Side-chain swaps in an antibody Fv against a DUF5082 domain-containing protein

The starting design was an antibody Fv modelled against a largely helical stretch of a DUF5082 domain-containing protein from an Erysipelotrichaceae bacterium. Its heavy chain (HC) lay across the helices, and its light chain (LC) met an adjoining loop. Every structure and change in binding here was computed, not measured.

Target: MSDIFKDLEDVVSDVVKDVEKNLNKLGEKIDKESKKLDIKSQIGNHERKIRQNYTKLGKAYYNNLENNESMTQVDIIVDSIKANLKVVELLKKQLDDLD

Starting design: VH: QVQLQESGPGLVKPSETLSLTCTVSGGSISNVFWTWIRQPPGKGLEWIGYIVFSGFTRYNPSLKSRVTISVDTSKSQFSLKLSSVTAADTAVYYCATLGRIDDTDVYGMDVWGHGTTVTVSS VL: DIQMTQSPSSVSASVGDRVTITCRASQGINKDLAWYQQKPGKAPKLLIYAASSLQSGVPSRFSGSGSGTDFTLTISSLQPEDFATYYCQQDYSSLLTFGQGTKVEIK

This is the structural model for those sequences.
């Protein structure tokens, strides 16, 4: 009686350990893919900011030509483009390192 | 949350170089502008300059000949050096981020350090 | 550079009062203006950006308006925690400049 219950308890314990191991491996894979998605989202956000700043430069230039207006925030916009391009470069390196 | 903390000597002798460090902690590198501001005792705020993450700098023209701002990305730090100081350089020095850019491209200094007092005295 | 002139230099007010602070730029700056609050011994806090956009966590009693050269910060009903110095700042140019400040004091 006692030996039968102990053997059954050991088998259940082994099954539980195997299930936990497989869940941990799935969790690690999900974590890596979640990190990749987060990095890709950040790249997308910075690339969107770059496109918006190119649009602001184009509007500033159009208004300068058509309405004789001074170009506004040009140097800040250019500085922002340079900085966002560098962030995208670094994020793409991080993404490559996870492959 | 991004947090900023200024550090450096509180007392600097005239004609020497004031040197401060701003340590960035907590959060991502999504802030791309790093800014120094100062406030003399009982007076208003004066912009010193900023550095963008890529290393480019812009300086207040009145200080440009004496100012250097630099970044050390490996330490998450940026620094201020102001050469040939006089009593007029006595102030509280702040580091700050020049605001997050949302879809409307709006700027403001949204995160500030606590400030550090620098006194220029013999 | 672009000079920013605030008025008044100070205002004495009571809790519940409507307070209005003005900021004038030496040239047109579109809506490229921010407002800050500073309490003694503390760093400034961003209140308003783009002349009228309220920063996250800032009470709705604060509002900003204006475009071009003339800008206004309004506190609709002054609270005890609003006694502070207020600064405007332009970011039309990379050569950033602040107004000289307006001190709001208890009457």
């Amino acid at each position: 009686m006692s030996d039968i219950f102990k053997d059954l308890e050991d088998v259940v314990s082994d099954v539980v350990k195997d299930v936990e191991k497989n869940l941990n491996k799935l969790g690690e894979k999900i974590d890596k893919e979640s990190k990749k998605l987060d990095i890709k989202s950040q790249i997308g956000n910075h690339e969107r900011k770059i496109r918006q700043n190119y649009t602001k430069l184009g509007k500033a230039y159009y208004n300068n030509l058509e309405n004789n207006e001074s170009m506004t925030q040009v140097d800040i916009i250019v500085d922002s483009i340079k900085a966002n391009l560098k962030v995208v470069e670094l994020l793409k390196k991080q993404l490559d390192d996870l492959d | 949350q991004v947090q900023l903390q200024e550090s450096g000597p509180g007392l600097v002798k005239p004609s020497e170089t004031l040197s401060l460090t701003c340590t960035v902690s907590g959060g991502s590198i999504s802030n791309v502008f790093w800014t120094w501001i100062r406030q003399p005792p009982g007076k208003g705020l004066e912009w010193i300059g900023y550095i963008v993450f890529s290393g480019f700098t812009r300086y207040n023209p009145s200080l440009k000949s004496r100012v250097t701002i630099s970044v050390d990305t490996s330490k998450s730090q940026f620094s201020l050096k102001l050469s040939s100081v006089t009593a007029a350089d006595t102030a509280v020095y702040y580091c700050a981020t020049l605001g997050r850019i949302d879809d409307t491209d709006v700027y403001g200094m949204d995160v500030w350090g606590h400030g550090t007092t620098v006194t220029v005295s013999s | 550079d672009i000079q920013m002139t605030q008025s008044p230099s100070s205002v004495s007010a009571s809790v519940g009062d409507r307070v209005t602070i003005t900021c004038r730029a030496s040239q047109g700056i579109n809506k490229d203006l921010a407002w800050y609050q500073q309490k003694p011994g503390k760093a400034p806090k961003l209140l308003i950006y783009a002349a009228s956009s309220l920063q996250s966590g800032v009470p709705s009693r604060f509002s900003g308006s204006g475009s071009g050269t003339d800008f206004t910060l309004t506190i609709s009903s002054l609270q005890p925690e609003d006694f502070a110095t207020y600064y405007c700042q332009q970011d039309y140019s990379s050569l950033l400049t602040f107004g000289q400040g307006t001190k709001v004091e208890i009457k």

Numbering is sequential along each chain, and residues without an HC or LC label are the target's. CDR-H1 and CDR-H2 covered the helix from Asp79 to Leu90, with HC Arg58 forming a salt bridge to Asp79. CDR-H3 reached Gln52 and Lys56, while CDR-L1 and CDR-L3 met Thr72, Gln73 and Asp75. Each variant was compared with the incumbent, the best design so far, whose contacts could differ somewhat from those at the start.

The first variant was HC Y50S + LC N30Y. HC Tyr50 had hydrogen-bonded to Asp79, and LC Asn30 had grazed Thr72. Predicted recognition of the target was poorer, and the starting design stayed. No reliable pose emerged. Serine may be too short to reach Asp79, though either swap could have been responsible.

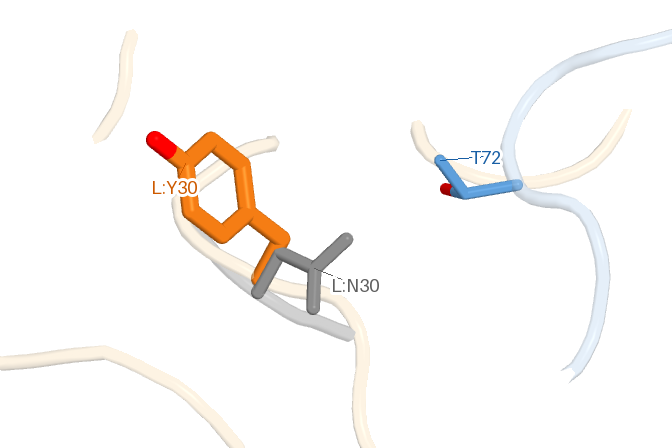
LC N30Y near Thr72, overlaid on the earlier pose, with the old side chain gray, the new one orange and target residues blue. These views use one predicted model apiece and draw its polar contacts as dashes; the text counts only contacts that most of the models share.

LC Y92H replaced a CDR-L3 tyrosine that rested on Thr72 and shared a backbone hydrogen bond with Gln73. The computed outlook was strongly positive, and this variant became the incumbent. In a shifted pose, LC His92 kept both contacts, packed against Ser70, and hydrogen-bonded to Ser70 and the Met71 backbone. A smaller ring able to donate and accept hydrogen bonds probably suited this polar loop.

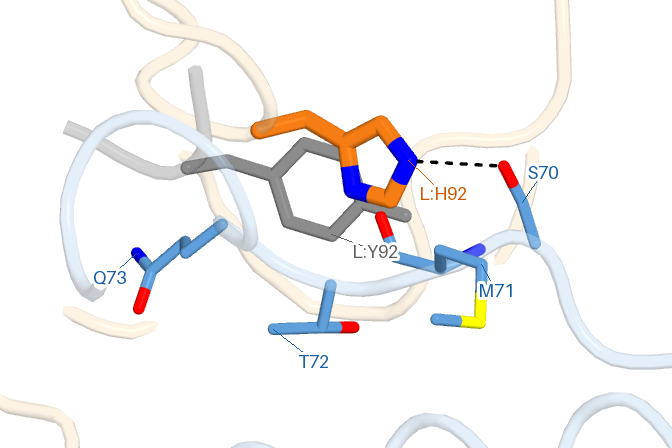
LC Y92H beside Ser70, Met71, Thr72 and Gln73.

HC T104A trimmed a CDR-H3 threonine whose backbone hydrogen-bonded to Lys56. The variant was predicted to grip about as tightly as the incumbent, which stayed. The alanine made no lasting contact, suggesting that neither the threonine side chain nor that bond contributed much.

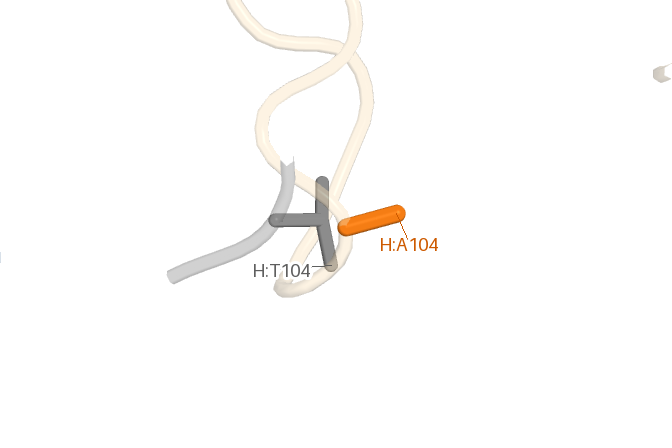
HC T104A, with the old binder overlaid on the new pose and no target residue close enough to draw.

HC Y107D put a carboxylate in place of a CDR-H3 ring lying against Gln73. Binding was expected to stay about the same, and the swap was dropped. The aspartate found no stable partner, but HC Val106 gained a backbone hydrogen bond to Gln73 and packed against Ile76, perhaps making up for the ring.

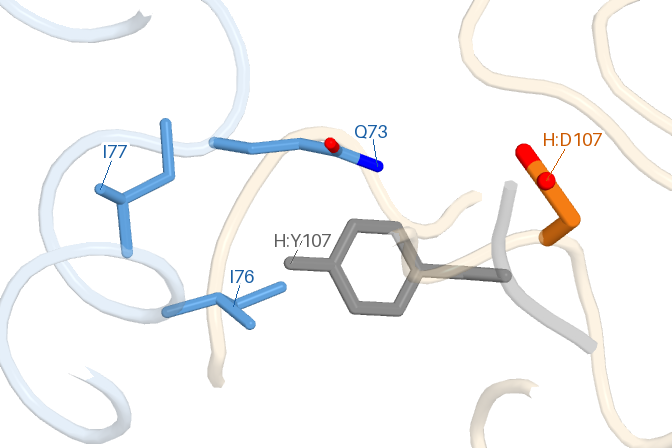
HC Y107D near Gln73, Ile76 and Ile77.

HC D102G removed a CDR-H3 side chain that only brushed Gln52 and Lys56. Modelled recognition was poorer, so the incumbent stood. The glycine had no persistent contact, HC Asp105 lost its salt bridge to Lys56, and HC Arg100 sat near that same positive charge. LC Asp32 also stopped packing against Gln73, although LC Gly28 gained a backbone bond to Ser70. The aspartate may have helped shape the loop and balance its charge despite touching so little.

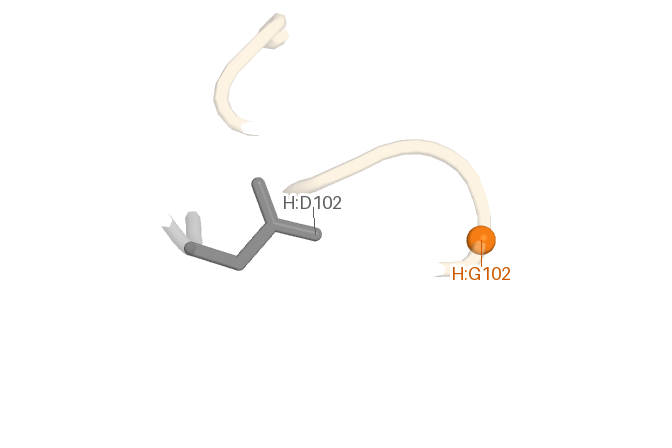
HC D102G, with the old binder overlaid on the new pose and no target residue within drawing range.

HC T104F returned to the threonine with the backbone bond to Lys56, this time adding a large ring. The predicted outlook was neutral, and the incumbent was kept. The phenylalanine lay against Lys56. With alanine and phenylalanine both tolerated, side-chain size seemed to matter little here.

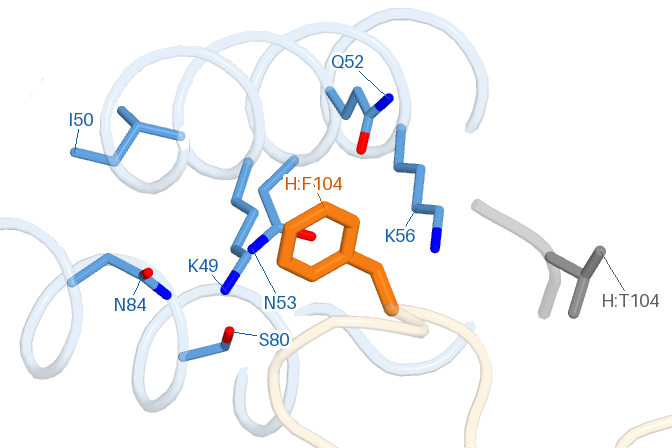
HC T104F near Gln52, Asn53 and Lys56, with the old binder overlaid on the new pose.

HC F33N + HC D102Q changed the CDR-H1 ring covering Ile76, Asp79 and Ser80, along with the aspartate at the edge of Gln52 and Lys56. The modelled grip was far looser than the incumbent's, and both swaps were discarded. The variant could not be placed with confidence. A small amide would plausibly cover the helix poorly, but the lost charge at HC 102 may also have counted.

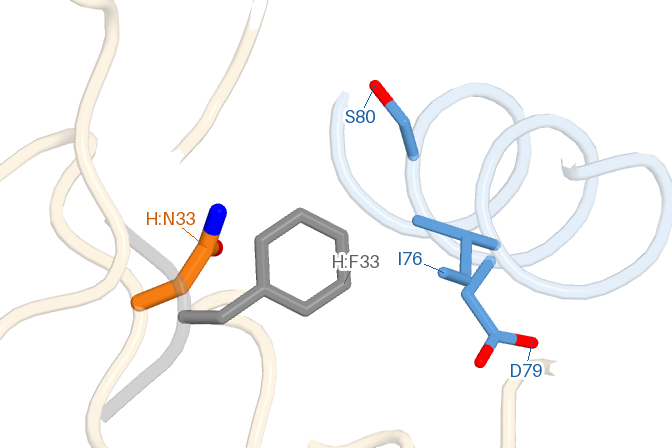
HC F33N against Ile76, Asp79 and Ser80, overlaid on the earlier pose.

HC F33L + LC D91E exchanged the same ring for leucine and lengthened a CDR-L3 aspartate that bonded to Gln73 through both backbone and side chain. Binding was predicted to weaken, and the incumbent remained. The leucine only skimmed Ile76, and the glutamate kept just the backbone bond. Hydrophobicity alone may not replace a broad, flat ring, though the two effects could not be separated.

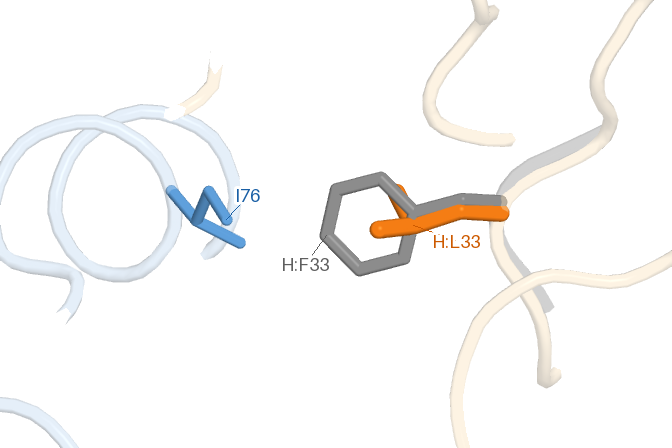
HC F33L near Ile76, with the old binder overlaid on the new pose.

LC D32L replaced a CDR-L1 aspartate that hydrogen-bonded to Thr72 and sat against Gln73. Computed recognition was much poorer, and the swap was rejected. No dependable pose was found. Leucine is similar in size but its side chain cannot hydrogen-bond, so it probably left polar groups on the target loop unsatisfied.

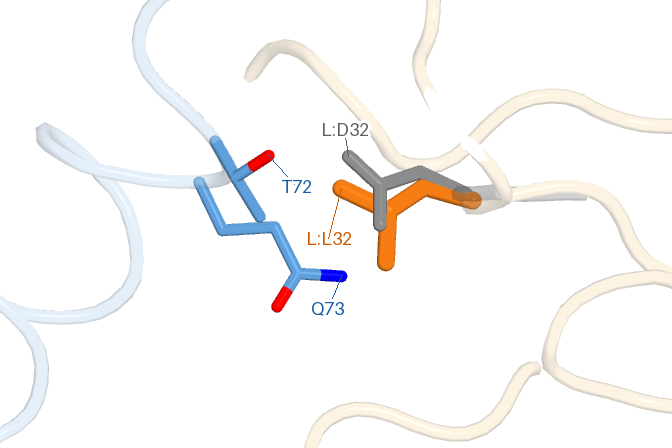
LC D32L beside Thr72 and Gln73, overlaid on the earlier pose.

HC D102Q + LC D32S neutralized two aspartates, the first skirting Gln52 and Lys56 and the second holding Thr72 and Gln73. The modelled outlook was negative, leaving the incumbent in place. The glutamine had no firm contact, and the serine only just reached Thr72 and Gln73. The pose moved and CDR-H3 found new hydrogen bonds, but it lost the Lys56 salt bridge, while LC Asp91 and LC His92 each lost a bond to the target loop. Both positions had already seemed sensitive, so either swap could have contributed.

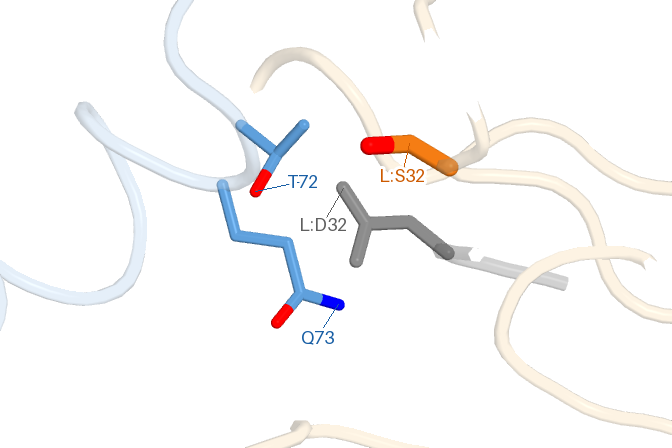
LC D32S beside Thr72 and Gln73.

HC V52Y + HC V106H enlarged a CDR-H2 valine resting on Ala83 and a CDR-H3 valine with no consistent contact. The pair was predicted to grip more tightly, and it became the incumbent. HC Tyr52 packed against Ala83 and Asn84 and hydrogen-bonded to the latter, while HC His106 packed against and bonded to Gln73. As the pose shifted, HC Phe53 reached His46 and HC Phe56 reached Ala83, although HC Phe33 left Ile76 and LC Asn30 lost hydrogen bonds. Both polar rings probably reached amides that valine could not engage, but neither was tested alone.

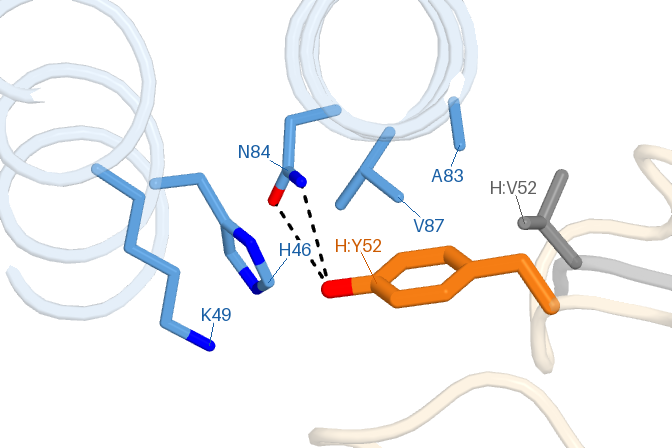
HC V52Y near His46, Lys49, Ala83, Asn84 and Val87.

HC Y52R + HC F56Y altered that new tyrosine on Ala83 and Asn84 and a CDR-H2 phenylalanine lying over Asp79, Lys82 and Ala83. Binding was expected to weaken sharply, and neither swap was kept. The model gave no trustworthy pose. Arginine may have brought unwelcome charge near Lys49, or the added hydroxyl may have crowded the helix.

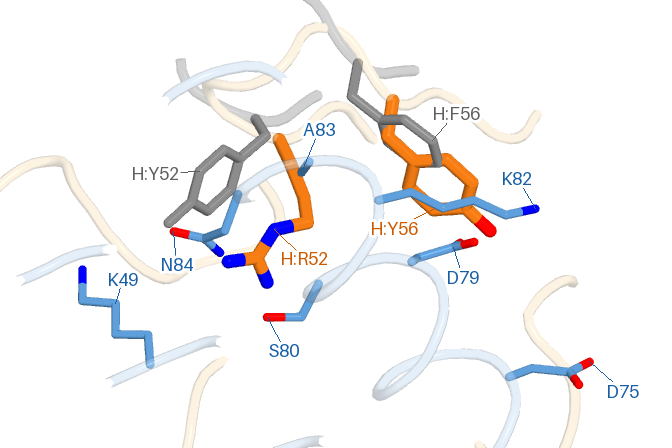
HC Y52R + HC F56Y near Lys49, Asp79, Lys82, Ala83 and Asn84, overlaid on the earlier pose.

HC S30D added a negative charge at a CDR-H1 serine that lightly touched Lys49. Predicted recognition was intact, with no gain to displace the incumbent. The aspartate formed no lasting contact, so it was probably too peripheral to pair with the lysine.

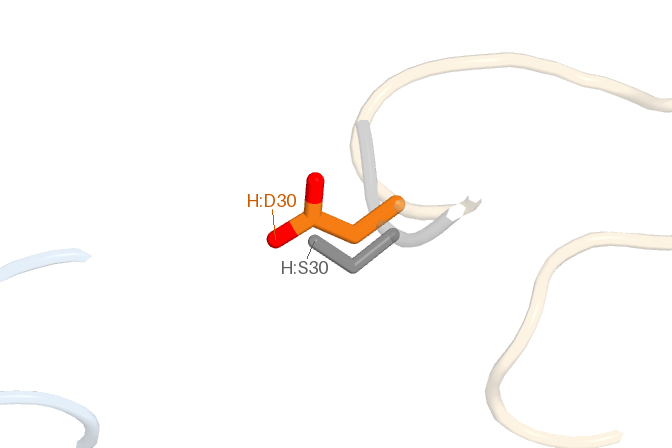
HC S30D, with no target residue close enough to draw.

HC R100F replaced the CDR-H3 arginine that sat close to the like charge of Lys56. The computed outlook was positive, and the variant took over as incumbent. The phenylalanine packed against Gln52. In the shifted pose, HC Tyr107 hydrogen-bonded to Asn53 and lay against Gln73, while LC Asn30 rearranged its loop contacts. Relief of repulsion and the added packing probably both helped.

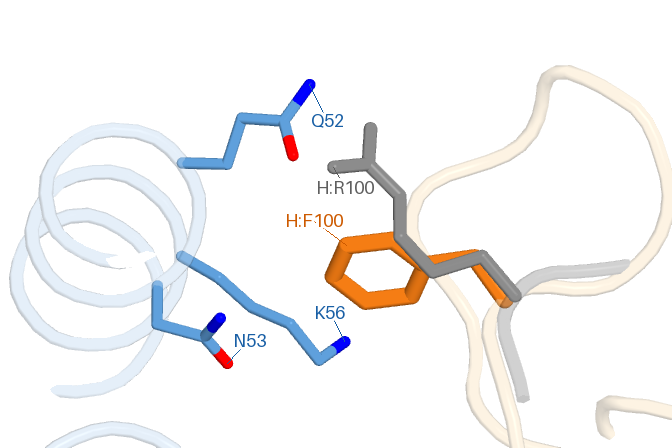
HC R100F near Gln52, Asn53 and Lys56, with the old binder overlaid on the new pose.

LC D91L made a hydrophobic residue of the aspartate that hydrogen-bonded to Gln73. The modelled grip was about as tight as the incumbent's, and the swap was not adopted. The leucine bonded to Gln73 through its backbone, and LC Asp32 gained a bond to Thr72 as LC Asn30 moved off it. The carboxylate therefore seemed dispensable in this design.

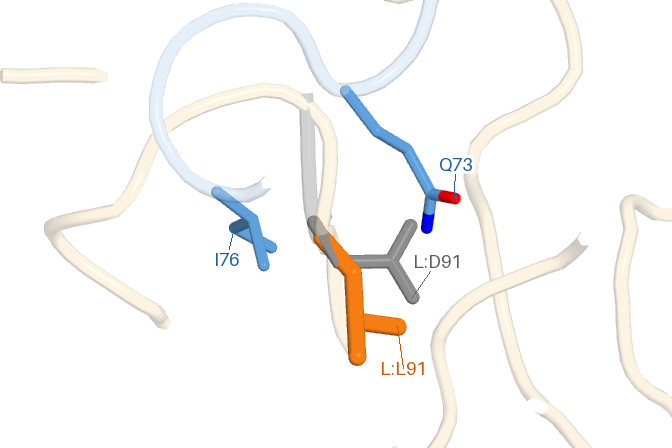
LC D91L beside Gln73 and Ile76.

The best design overall carried LC Y92H + HC V52Y + HC V106H + HC R100F. It had a confidently modelled interface and was predicted to bind far better than the start.

Final design: VH: QVQLQESGPGLVKPSETLSLTCTVSGGSISNVFWTWIRQPPGKGLEWIGYIYFSGFTRYNPSLKSRVTISVDTSKSQFSLKLSSVTAADTAVYYCATLGFIDDTDHYGMDVWGHGTTVTVSS VL: DIQMTQSPSSVSASVGDRVTITCRASQGINKDLAWYQQKPGKAPKLLIYAASSLQSGVPSRFSGSGSGTDFTLTISSLQPEDFATYYCQQDHSSLLTFGQGTKVEIK

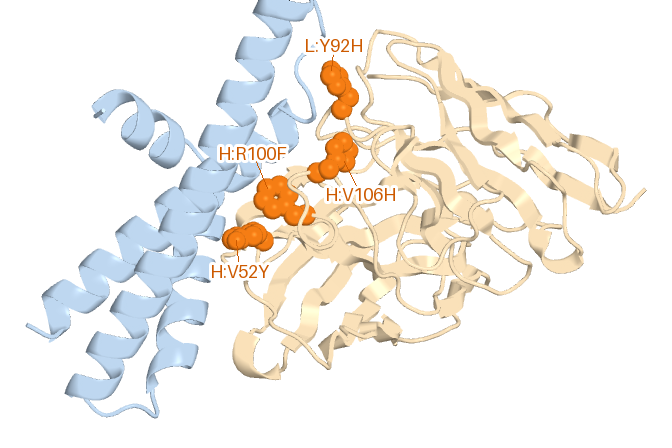
The final complex, with the target pale blue, the binder pale orange and the side chains that differ from the start as orange spheres.

The predictions favored aromatic cover on the helix from Asp79 to Asn84, supplied by HC Phe33, HC Tyr52 and HC Phe56, with HC Tyr50 and HC Arg58 engaging Asp79. On the loop from Ser70 to Gln73 they favored polar side chains: histidine at LC 92, aspartate at LC 32 and, as part of a paired swap, histidine at HC 106. Near Gln52 and Lys56 they favored an uncharged ring at HC 100 and keeping the aspartate at HC 102. HC 30, HC 104, HC 107 and LC 91 tolerated the single swaps tried, without predicted gain. The models argued against positive charge beside the target's lysines, leucine at LC 32, glycine at HC 102 and, on evidence from paired swaps only, giving up the rings at HC 33, HC 50 and HC 52.